# Substitutions in a nanobody against archaeal ribosomal protein S24e

The target is the archaeal 30S ribosomal protein S24e. Everything here is computed, not measured: structures come from a prediction model, and each reported effect rests on how that model rates the interface.

Target sequence: MKFTLNSYNSLLHRHDVIAKKNYPSNPGLSVVREDIAKHFDKPIDCVVVVAIRGSFGSSEFVLEARVYDSVENLQSIEPKLKIKKGATNG
Starting nanobody, numbered sequentially along the chain: QVQLQESGGGLVQAGGSLRLSCAVSGISFSSVDMYWYRQAPGKQRELVAIILKNGKTPYADSAKGRFTISRDNTKNTVYLQMDNLKPEDTAVYYCNARYLFEPYWGQGTQVTVSS

Predicted complex (target, then binder):
């Protein structure tokens, strides 16, 4: 895994990460989240994968992620997704 | 294209105030977090303040109580109000946004605080 950005954000208590890694096919969020968590020696609950970008004809993917110091730091910054977005009785 | 342009820097005496502006174009302003950094001569660039898209505004300890970050979504502009300035605040101030795998930086604006 090669890092083009690995900068500690002291105000948000997290690493802001952009990295490149080769995968045989689109890895999906779970695989990337685990790879990043292992690299930083952090629980996966401290990792948010912001985006994954592939290139046509390439096995190299660009990954953007956030690695928080703690689950509490993550929960204080990241929105509570999915529950509120889909919580209409409609 | 994403473009960031800082303004409002200058020379001010200690205890004085300045208001920095950063005009942003090329993206939906409400969809990004905005950052203010500063870099003094011979020092590493340091984070000063953030305004998150959800409205939260964390500050570095050196800025708390003296600096206020804000934004005007109708003008796609982020501001840094700097009060009670000290000589230690002398630096080039940069605004920054991150959009889809790329950081974007303005050219910087010089703030000089004389004793």
């Amino acid at each position: 895994m090669k890092f083009t950005l690995n900068s500690y954000n002291s105000l948000l208590h997290r690493h802001d990460v952009i990295a490149k890694k080769n995968y045989p096919s689109n890895p999906g969020l779970s695989v990337v989240r685990e790879d990043i968590a292992k690299h930083f020696d952090k629980p996966i609950d401290c990792v948010v994968v912001v985006a994954i970008r592939g290139s046509f004809g390439s096995s190299e993917f660009v990954l953007e992620a956030r690695v928080y110091d703690s689950v509490e730091n993550l929960q204080s910054i990241e929105p509570k997704l999915k529950i509120k977005k889909g919580a209409t009785n409609g | 294209q994403v473009q960031l342009q800082e303004s409002g820097g200058g020379l001010v005496q200690a205890g004085g105030s300045l208001r920095l502006s950063c005009a942003v174009s090329g993206i939906s302003f409400s969809s990004v977090d905005m950052y203010w950094y500063r870099q003094a001569p011979g020092k590493q660039r340091e984070l000063v303040a953030i305004i998150l898209k959800n409205g939260k505004t964390p500050y570095a300890d050196s800025a708390k109580g003296r600096f206020t970050i804000s934004r005007d979504n109708t003008k796609n502009t982020v501001y840094l109000q700097m009060d009670n300035l000290k000589p230690e605040d002398t630096a080039v101030y940069y605004c920054n946004a991150r959009y889809l795998f790329e950081p974007y930086w303005g050219q910087g604006t010089q703030v000089t605080v004389s004793s």

Trial 1. Q: Take Y35L in CDR1, P58I in CDR2, and R98N and L100P in CDR3. Do these four substitutions together undermine what the starting design already does well against the target?
A: Yes, the model predicts that they undermine it, and the starting design stays the incumbent. There, Pro58 lies against the target's Leu11 and Leu12, while Tyr35, Arg98 and Leu100 make only slight contacts. With the substitutions, the model no longer places the nanobody confidently, so there are no new contacts to read and no single culprit to name.

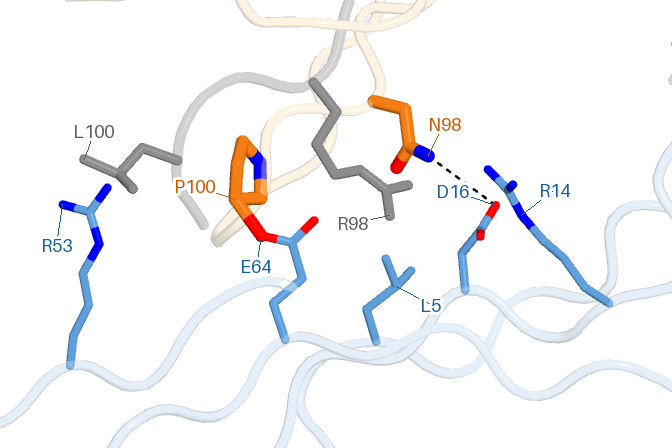
R98N and L100P near the target's Leu5, Arg14, Asp16, Arg53 and Glu64, with the old side chains gray, the new ones orange and the target's residues blue. Here and below, any dashes link polar atoms that lie close in one sampled model; the description keeps to bonds found in a majority of the models.

Trial 2. Q: Now R98I alone, in CDR3. In the computational model, does it tighten or loosen the complex with the target?
A: It tightens the complex, and Ile98 is carried forward. Arg98 only grazes the target's Leu5 and Asp16; Ile98 packs against both. The likely reason is that a greasy side chain suits Leu5 better than a charged one does. The binder's Tyr35, itself unchanged, also gains a hydrogen bond to the target's Arg14.

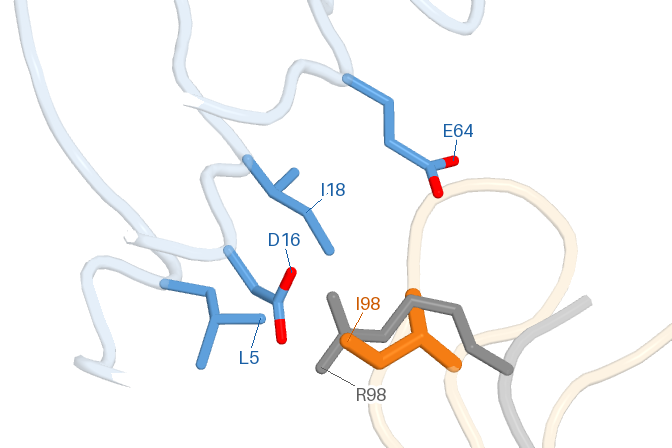
R98I beside the target's Leu5, Asp16, Ile18 and Glu64.

Trial 3. Q: Two neighbors in CDR3 change, F101V and E102D. Tell me what they do to affinity for the target.
A: They lower it, by a large margin in the prediction, and the incumbent stands. Its Phe101 packs across the target's Ala51, Ile52, Arg53, Val62, Leu63 and Glu64, while Glu102 just reaches Ile18. The pair leaves no confident placement. Valine is smaller and has no aromatic ring, so it probably cannot cover that patch, though E102D may share the blame.

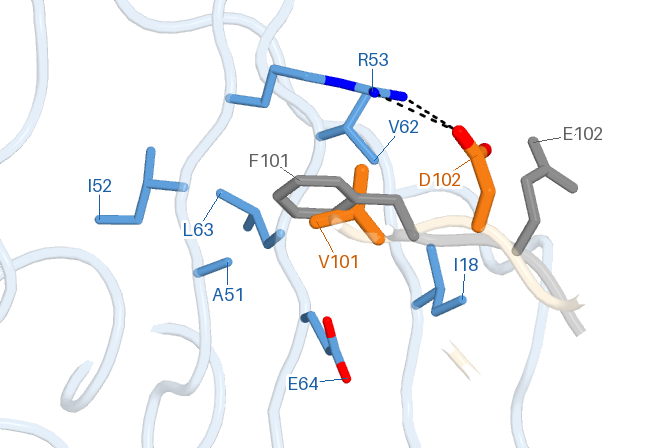
F101V and E102D near the target's Ile18, Ala51, Ile52, Arg53, Val62, Leu63 and Glu64.

Trial 4. Q: L100D puts an acid in CDR3. Does it undermine what the incumbent already does well against the target?
A: No, it is predicted to build on it, and Asp100 is carried forward. Leu100 merely brushes the target's Arg53, whereas Asp100 forms a salt bridge with it. The binder's Asp33 also gains one, to the target's Arg66. Opposite charges attract, which plausibly accounts for the gain.

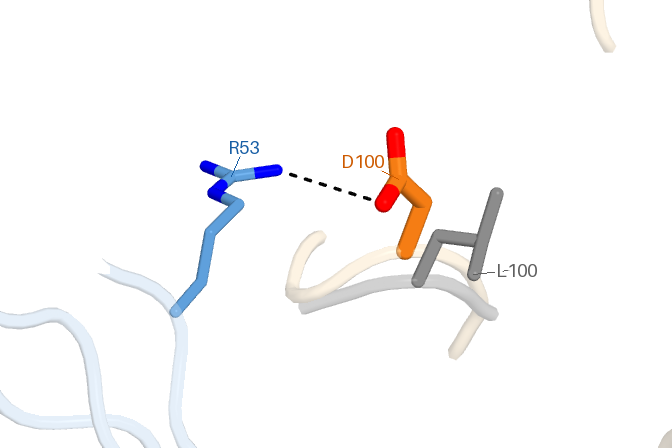
L100D facing the target's Arg53.

Trial 5. Q: Four substitutions arrive together: I50V in CDR2, then I98V, D100G and F101Y in CDR3. In the computational model, do they tighten or loosen the complex?
A: They loosen it severely, and the incumbent stands. It has Ile50 on the target's Leu11 and Leu12, Ile98 on Leu5, Asp100 paired with Arg53, and Phe101 across its broad patch. The new version has no dependable pose. Glycine has no side chain to carry a charge, so D100G must give up the salt bridge, but the trial cannot say how much that costs.

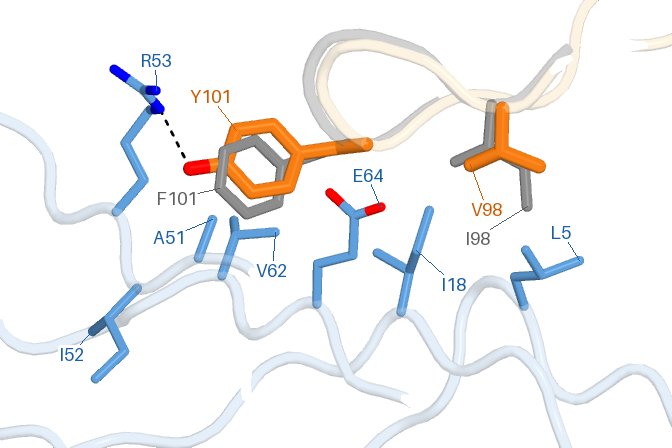
F101Y and I98V near the target's Leu5, Ile18, Ala51, Ile52, Arg53, Val62 and Glu64.

Trial 6. Q: Y35D in CDR1 comes with P103Q in CDR3. Tell me what the pair does to affinity for the target.
A: The model expects it to rise, and both substitutions are carried forward. The contacts move both ways. Tyr35's hydrogen bond to the target's Arg14 goes, leaving Asp35 just grazing Asn9, and Asp100 loses its salt bridge with Arg53. In return, Gln103 packs on Leu5, where Pro103 only skimmed Ile18, and Phe101's backbone gains a hydrogen bond to Glu64. Perhaps the gains outweigh the losses, but the two substitutions cannot be separated.

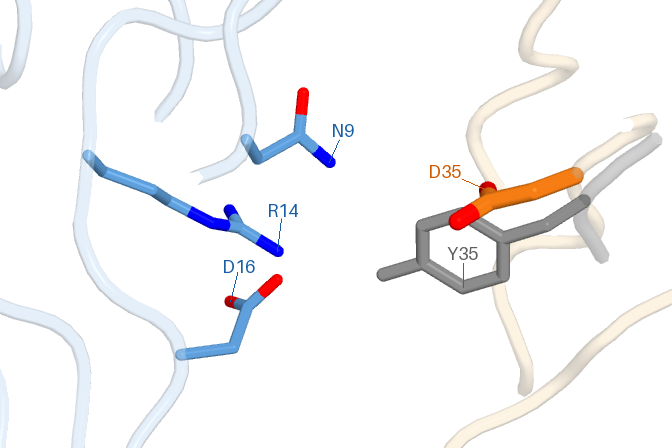
Y35D near the target's Asn9, Arg14 and Asp16.

Trial 7. Q: Next come D33F in CDR1, N54S and Y59R in CDR2, and F101D in CDR3. Do they undermine what the incumbent does well?
A: Yes, and drastically, by the model's reckoning; the incumbent stays. Asp33, Asn54 and Tyr59 make only light contacts there, with the target's Arg14 and Arg66, Ile77, and Leu11 respectively. Phe101 is the major contact, and the confident pose vanishes with the change. Asp101 would put a negative charge near the target's Glu64, a likely handicap, though three other substitutions came with it.

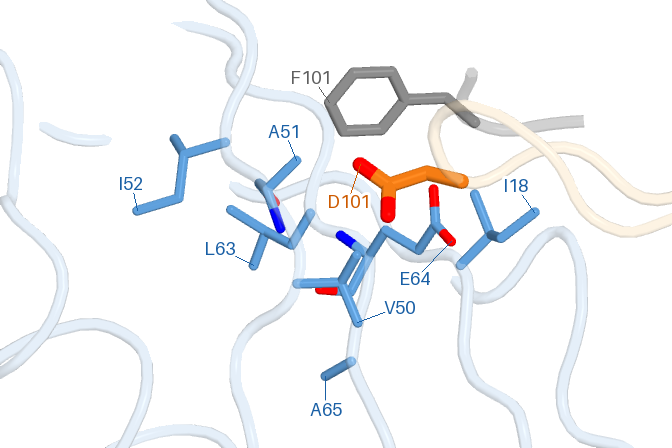
F101D laid onto the earlier design's pose, near the target's Ile18, Val50, Ala51, Ile52, Leu63, Glu64 and Ala65.

Trial 8. Q: I98L and D100L place two leucines in CDR3. In the computational model, do they tighten or loosen the complex?
A: They loosen it, and the incumbent stands. Oddly, Leu98 touches more than Ile98 did, adding the target's Ile18 and Glu64 to Leu5 and Asp16. Residue 100 still only grazes Arg53 and Glu64, now without an acid's charge. The contacts do not really explain the loss.

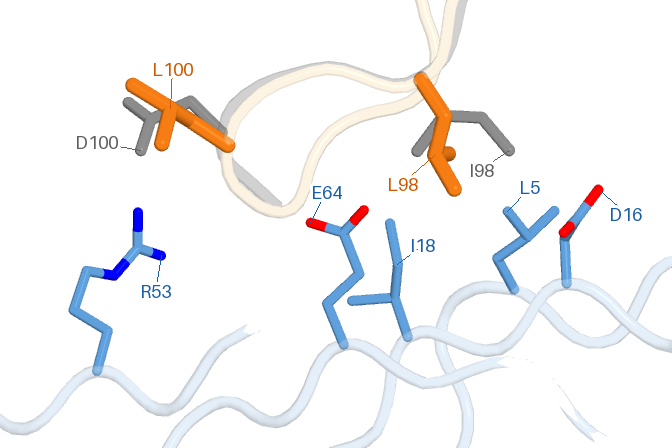
I98L and D100L near the target's Leu5, Asp16, Ile18, Arg53 and Glu64.

Trial 9. Q: L52V and P58S in CDR2 join D100G and F101P in CDR3. Tell me what they do to affinity for the target.
A: They are predicted to lower it greatly, and the incumbent is kept. Its Leu52 packs on the target's Leu12 and Ile77, and its Phe101 on the broad patch around Val62; Pro58 and Asp100 touch lightly. No trustworthy pose survives the change. Proline lacks phenylalanine's aromatic ring, so F101P is a reasonable suspect, but not a proven one.

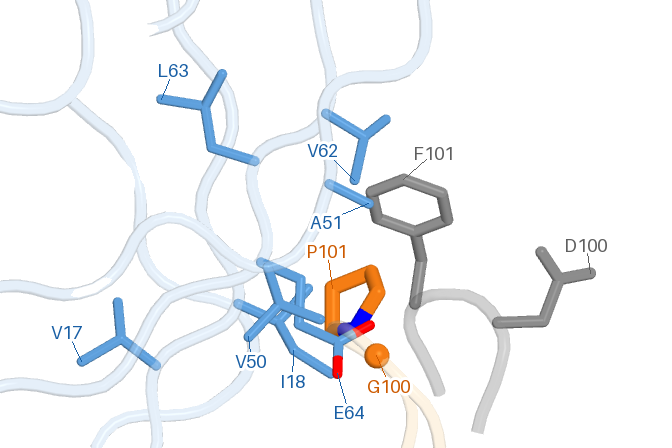
F101P and D100G laid onto the earlier design's pose, near the target's Val17, Ile18, Val50, Ala51, Val62, Leu63 and Glu64.

Trial 10. Q: F29A in CDR1, K53P in CDR2, and Y99W and E102Y in CDR3 are made at once. Do they undermine what the incumbent does well?
A: No, the model has them building on it, and all four are carried forward. Yet their own contacts hardly change: positions 29 and 53 have no steady contact before or after, Trp99 begins to graze the target's Glu64, and Tyr102 grazes Ile18 just as Glu102 did. The clearest gain is elsewhere, a salt bridge from the binder's Asp33 to the target's Arg14. That may help, but no one substitution can claim it.

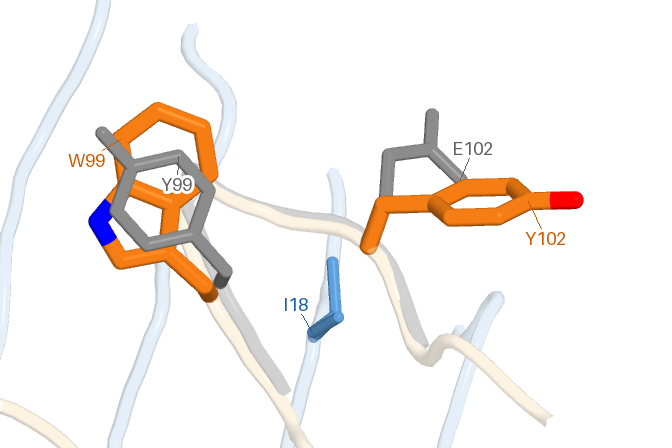
E102Y and Y99W, with the target's Ile18.

Trial 11. Q: P58L is made alone, in CDR2. In the computational model, does it tighten or loosen the complex?
A: Neither; the modelled complex rates about the same, and the incumbent keeps Pro58. Leu58 packs on the target's Leu11 and Leu12, where Pro58 touches them lightly, but the binder's Leu52 loses its packing on Leu12. One greasy contact seems to be traded for another.

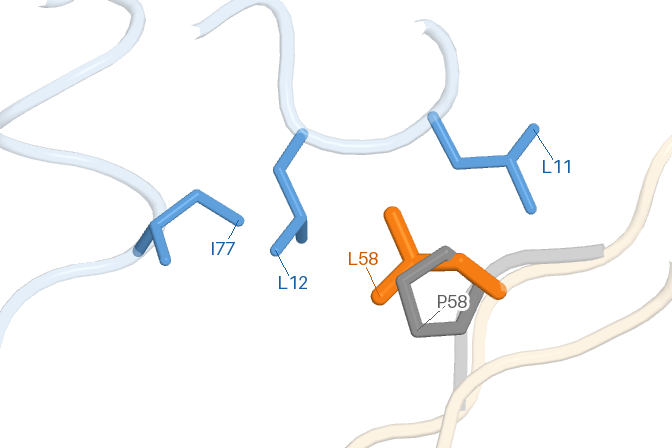
P58L near the target's Leu11, Leu12 and Ile77.

Trial 12. Q: P58T in CDR2 is combined with I98F, W99Q and D100Y in CDR3. Tell me what this does to affinity for the target.
A: It lowers it sharply, the model predicts, and the incumbent stands. Of the four residues replaced, only Ile98 packs firmly, on the target's Leu5 and Asp16; the others touch lightly. The variant has no confident pose. Phenylalanine is bulkier than isoleucine and may not fit the same spot, but the trial does not isolate it.

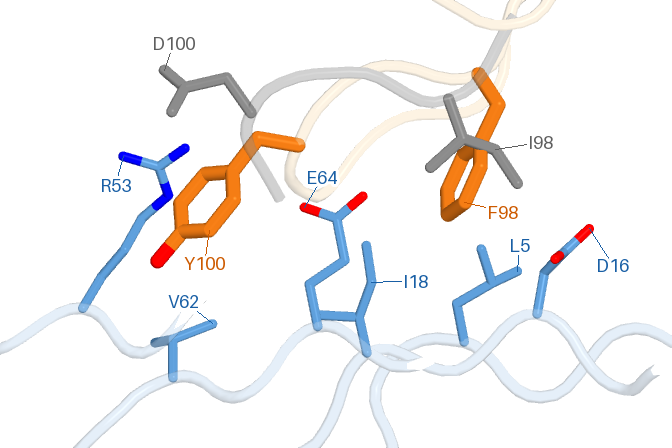
I98F and D100Y near the target's Leu5, Asp16, Ile18, Arg53, Val62 and Glu64.

Trial 13. Q: D35E in CDR1, Y59I in CDR2, and I98P and F101Y in CDR3 go in together. Do they undermine what the incumbent does well?
A: Yes, the model sees them undermining it badly, and the incumbent stays. Two firm contacts are altered at once, Ile98 on the target's Leu5 and Asp16, and Phe101 on its patch, while Asp35 and Tyr59 only graze Asn9 and Leu11. With no reliable pose to inspect, the cause stays open.

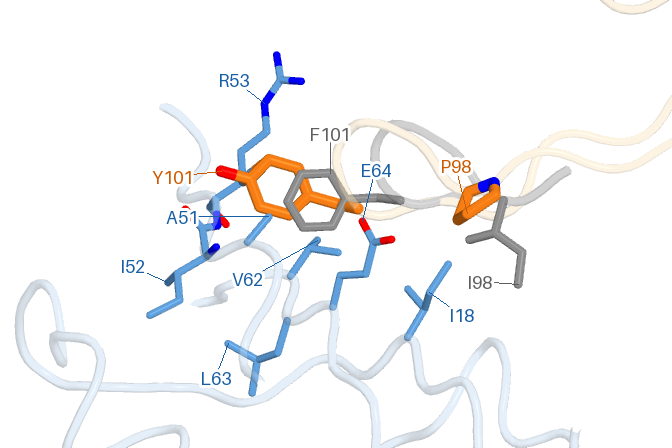
F101Y and I98P near the target's Ile18, Ala51, Ile52, Arg53, Val62, Leu63 and Glu64.

Trial 14. Q: F101N is made alone, in CDR3. In the computational model, does it tighten or loosen the complex?
A: It loosens it greatly, and the incumbent stands. This time the contacts can be read. Asn101 packs only on the target's Val62, though it keeps the backbone hydrogen bond to Glu64 and its side chain adds one to Glu64's backbone. Asp100 even regains its salt bridge with Arg53, and Ile98 reaches Glu64. The likely lesson is that a small polar side chain cannot replace the broad aromatic packing, even with extra polar contacts.

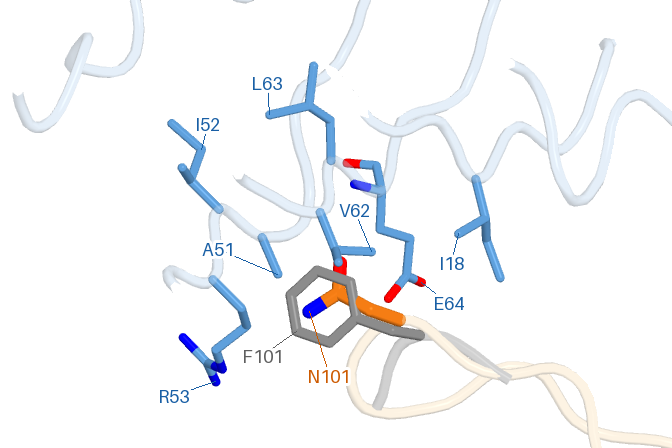
F101N near the target's Ile18, Ala51, Ile52, Arg53, Val62, Leu63 and Glu64.

Trial 15. Q: S28I and D35Y in CDR1 come with Y102E and Q103E in CDR3. Tell me what they do to affinity for the target.
A: They lower it, in the model's estimate, and the incumbent stays. Tyr35 regains a hydrogen bond to the target's Arg14, Glu103 still packs on Leu5, and Glu102 grazes Ile18 as Tyr102 did. Residue 28 has no steady contact either way. The one visible loss is Leu52's packing on Leu12, which hardly settles the matter.

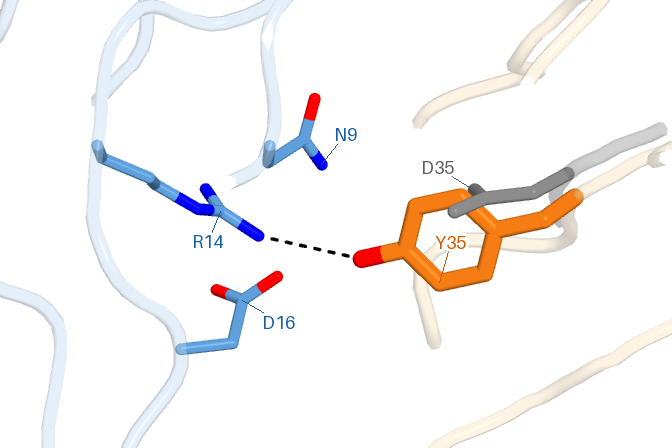
D35Y near the target's Asn9, Arg14 and Asp16.

Trial 16. Q: Y59R in CDR2 is paired with F101Y in CDR3. Do they undermine what the incumbent does well?
A: Yes, they are predicted to undermine it, and the incumbent stands. Arg59 grazes the target's Leu11 just as Tyr59 did. Tyr101 keeps most of the patch but no longer packs on Ile52, forming a hydrogen bond to that residue's backbone instead. Perhaps the more polar ring suits this greasy spot less well, though Y59R cannot be ruled out.

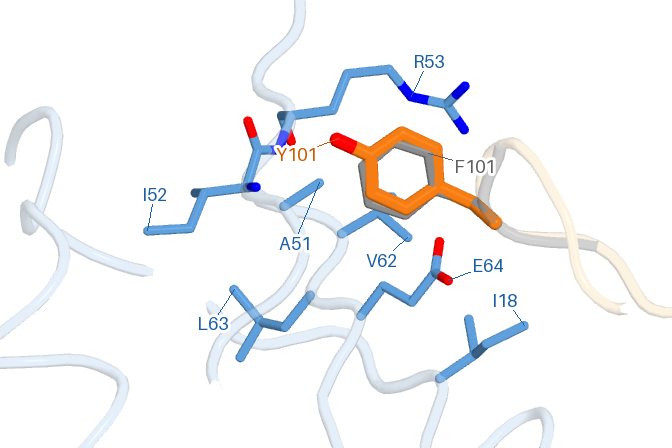
F101Y near the target's Ile18, Ala51, Ile52, Arg53, Val62, Leu63 and Glu64.

The overall best is therefore the design from Trial 10, predicted to be far better than the start.

Final design: QVQLQESGGGLVQAGGSLRLSCAVSGISASSVDMDWYRQAPGKQRELVAIILPNGKTPYADSAKGRFTISRDNTKNTVYLQMDNLKPEDTAVYYCNAIWDFYQYWGQGTQVTVSS

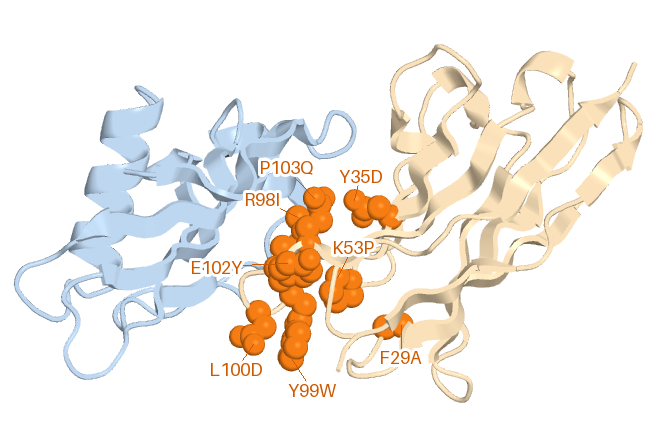
The whole final complex, target pale blue and binder pale orange, with side chains that differ from the start as orange spheres.

**What this target wants from a binder**

The predictions favor a large, purely greasy aromatic at binder position 101, lying across the target's Ala51 to Arg53 and Val62 to Glu64. Every replacement tried there loses, and asparagine does so on its own. Small, polar or acidic residues and proline are best avoided; even tyrosine appears only in losing combinations.

Position 98 favors isoleucine, against the target's Leu5 and Asp16. It beats arginine in a direct swap, while its other replacements lose only in company. Gln103 adds packing on Leu5.

Acids suit the neighborhood of the target's arginines. Asp100 beats leucine when tested alone, although its salt bridge with Arg53 is absent from the final design, and regaining it does not rescue F101N. Asp33 pairs with Arg14 in the final model.

In CDR2, Ile50 and Leu52, helped by framework Leu47, offer greasy side chains to the target's Leu11 and Leu12, and Lys56 hydrogen-bonds to the backbone of Ser76. These are sensible to keep, though none is tested alone. Position 58 seems tolerant, since leucine there changes little.

Finally, more contacts do not guarantee a better prediction, and substitutions made together leave their separate effects unsettled.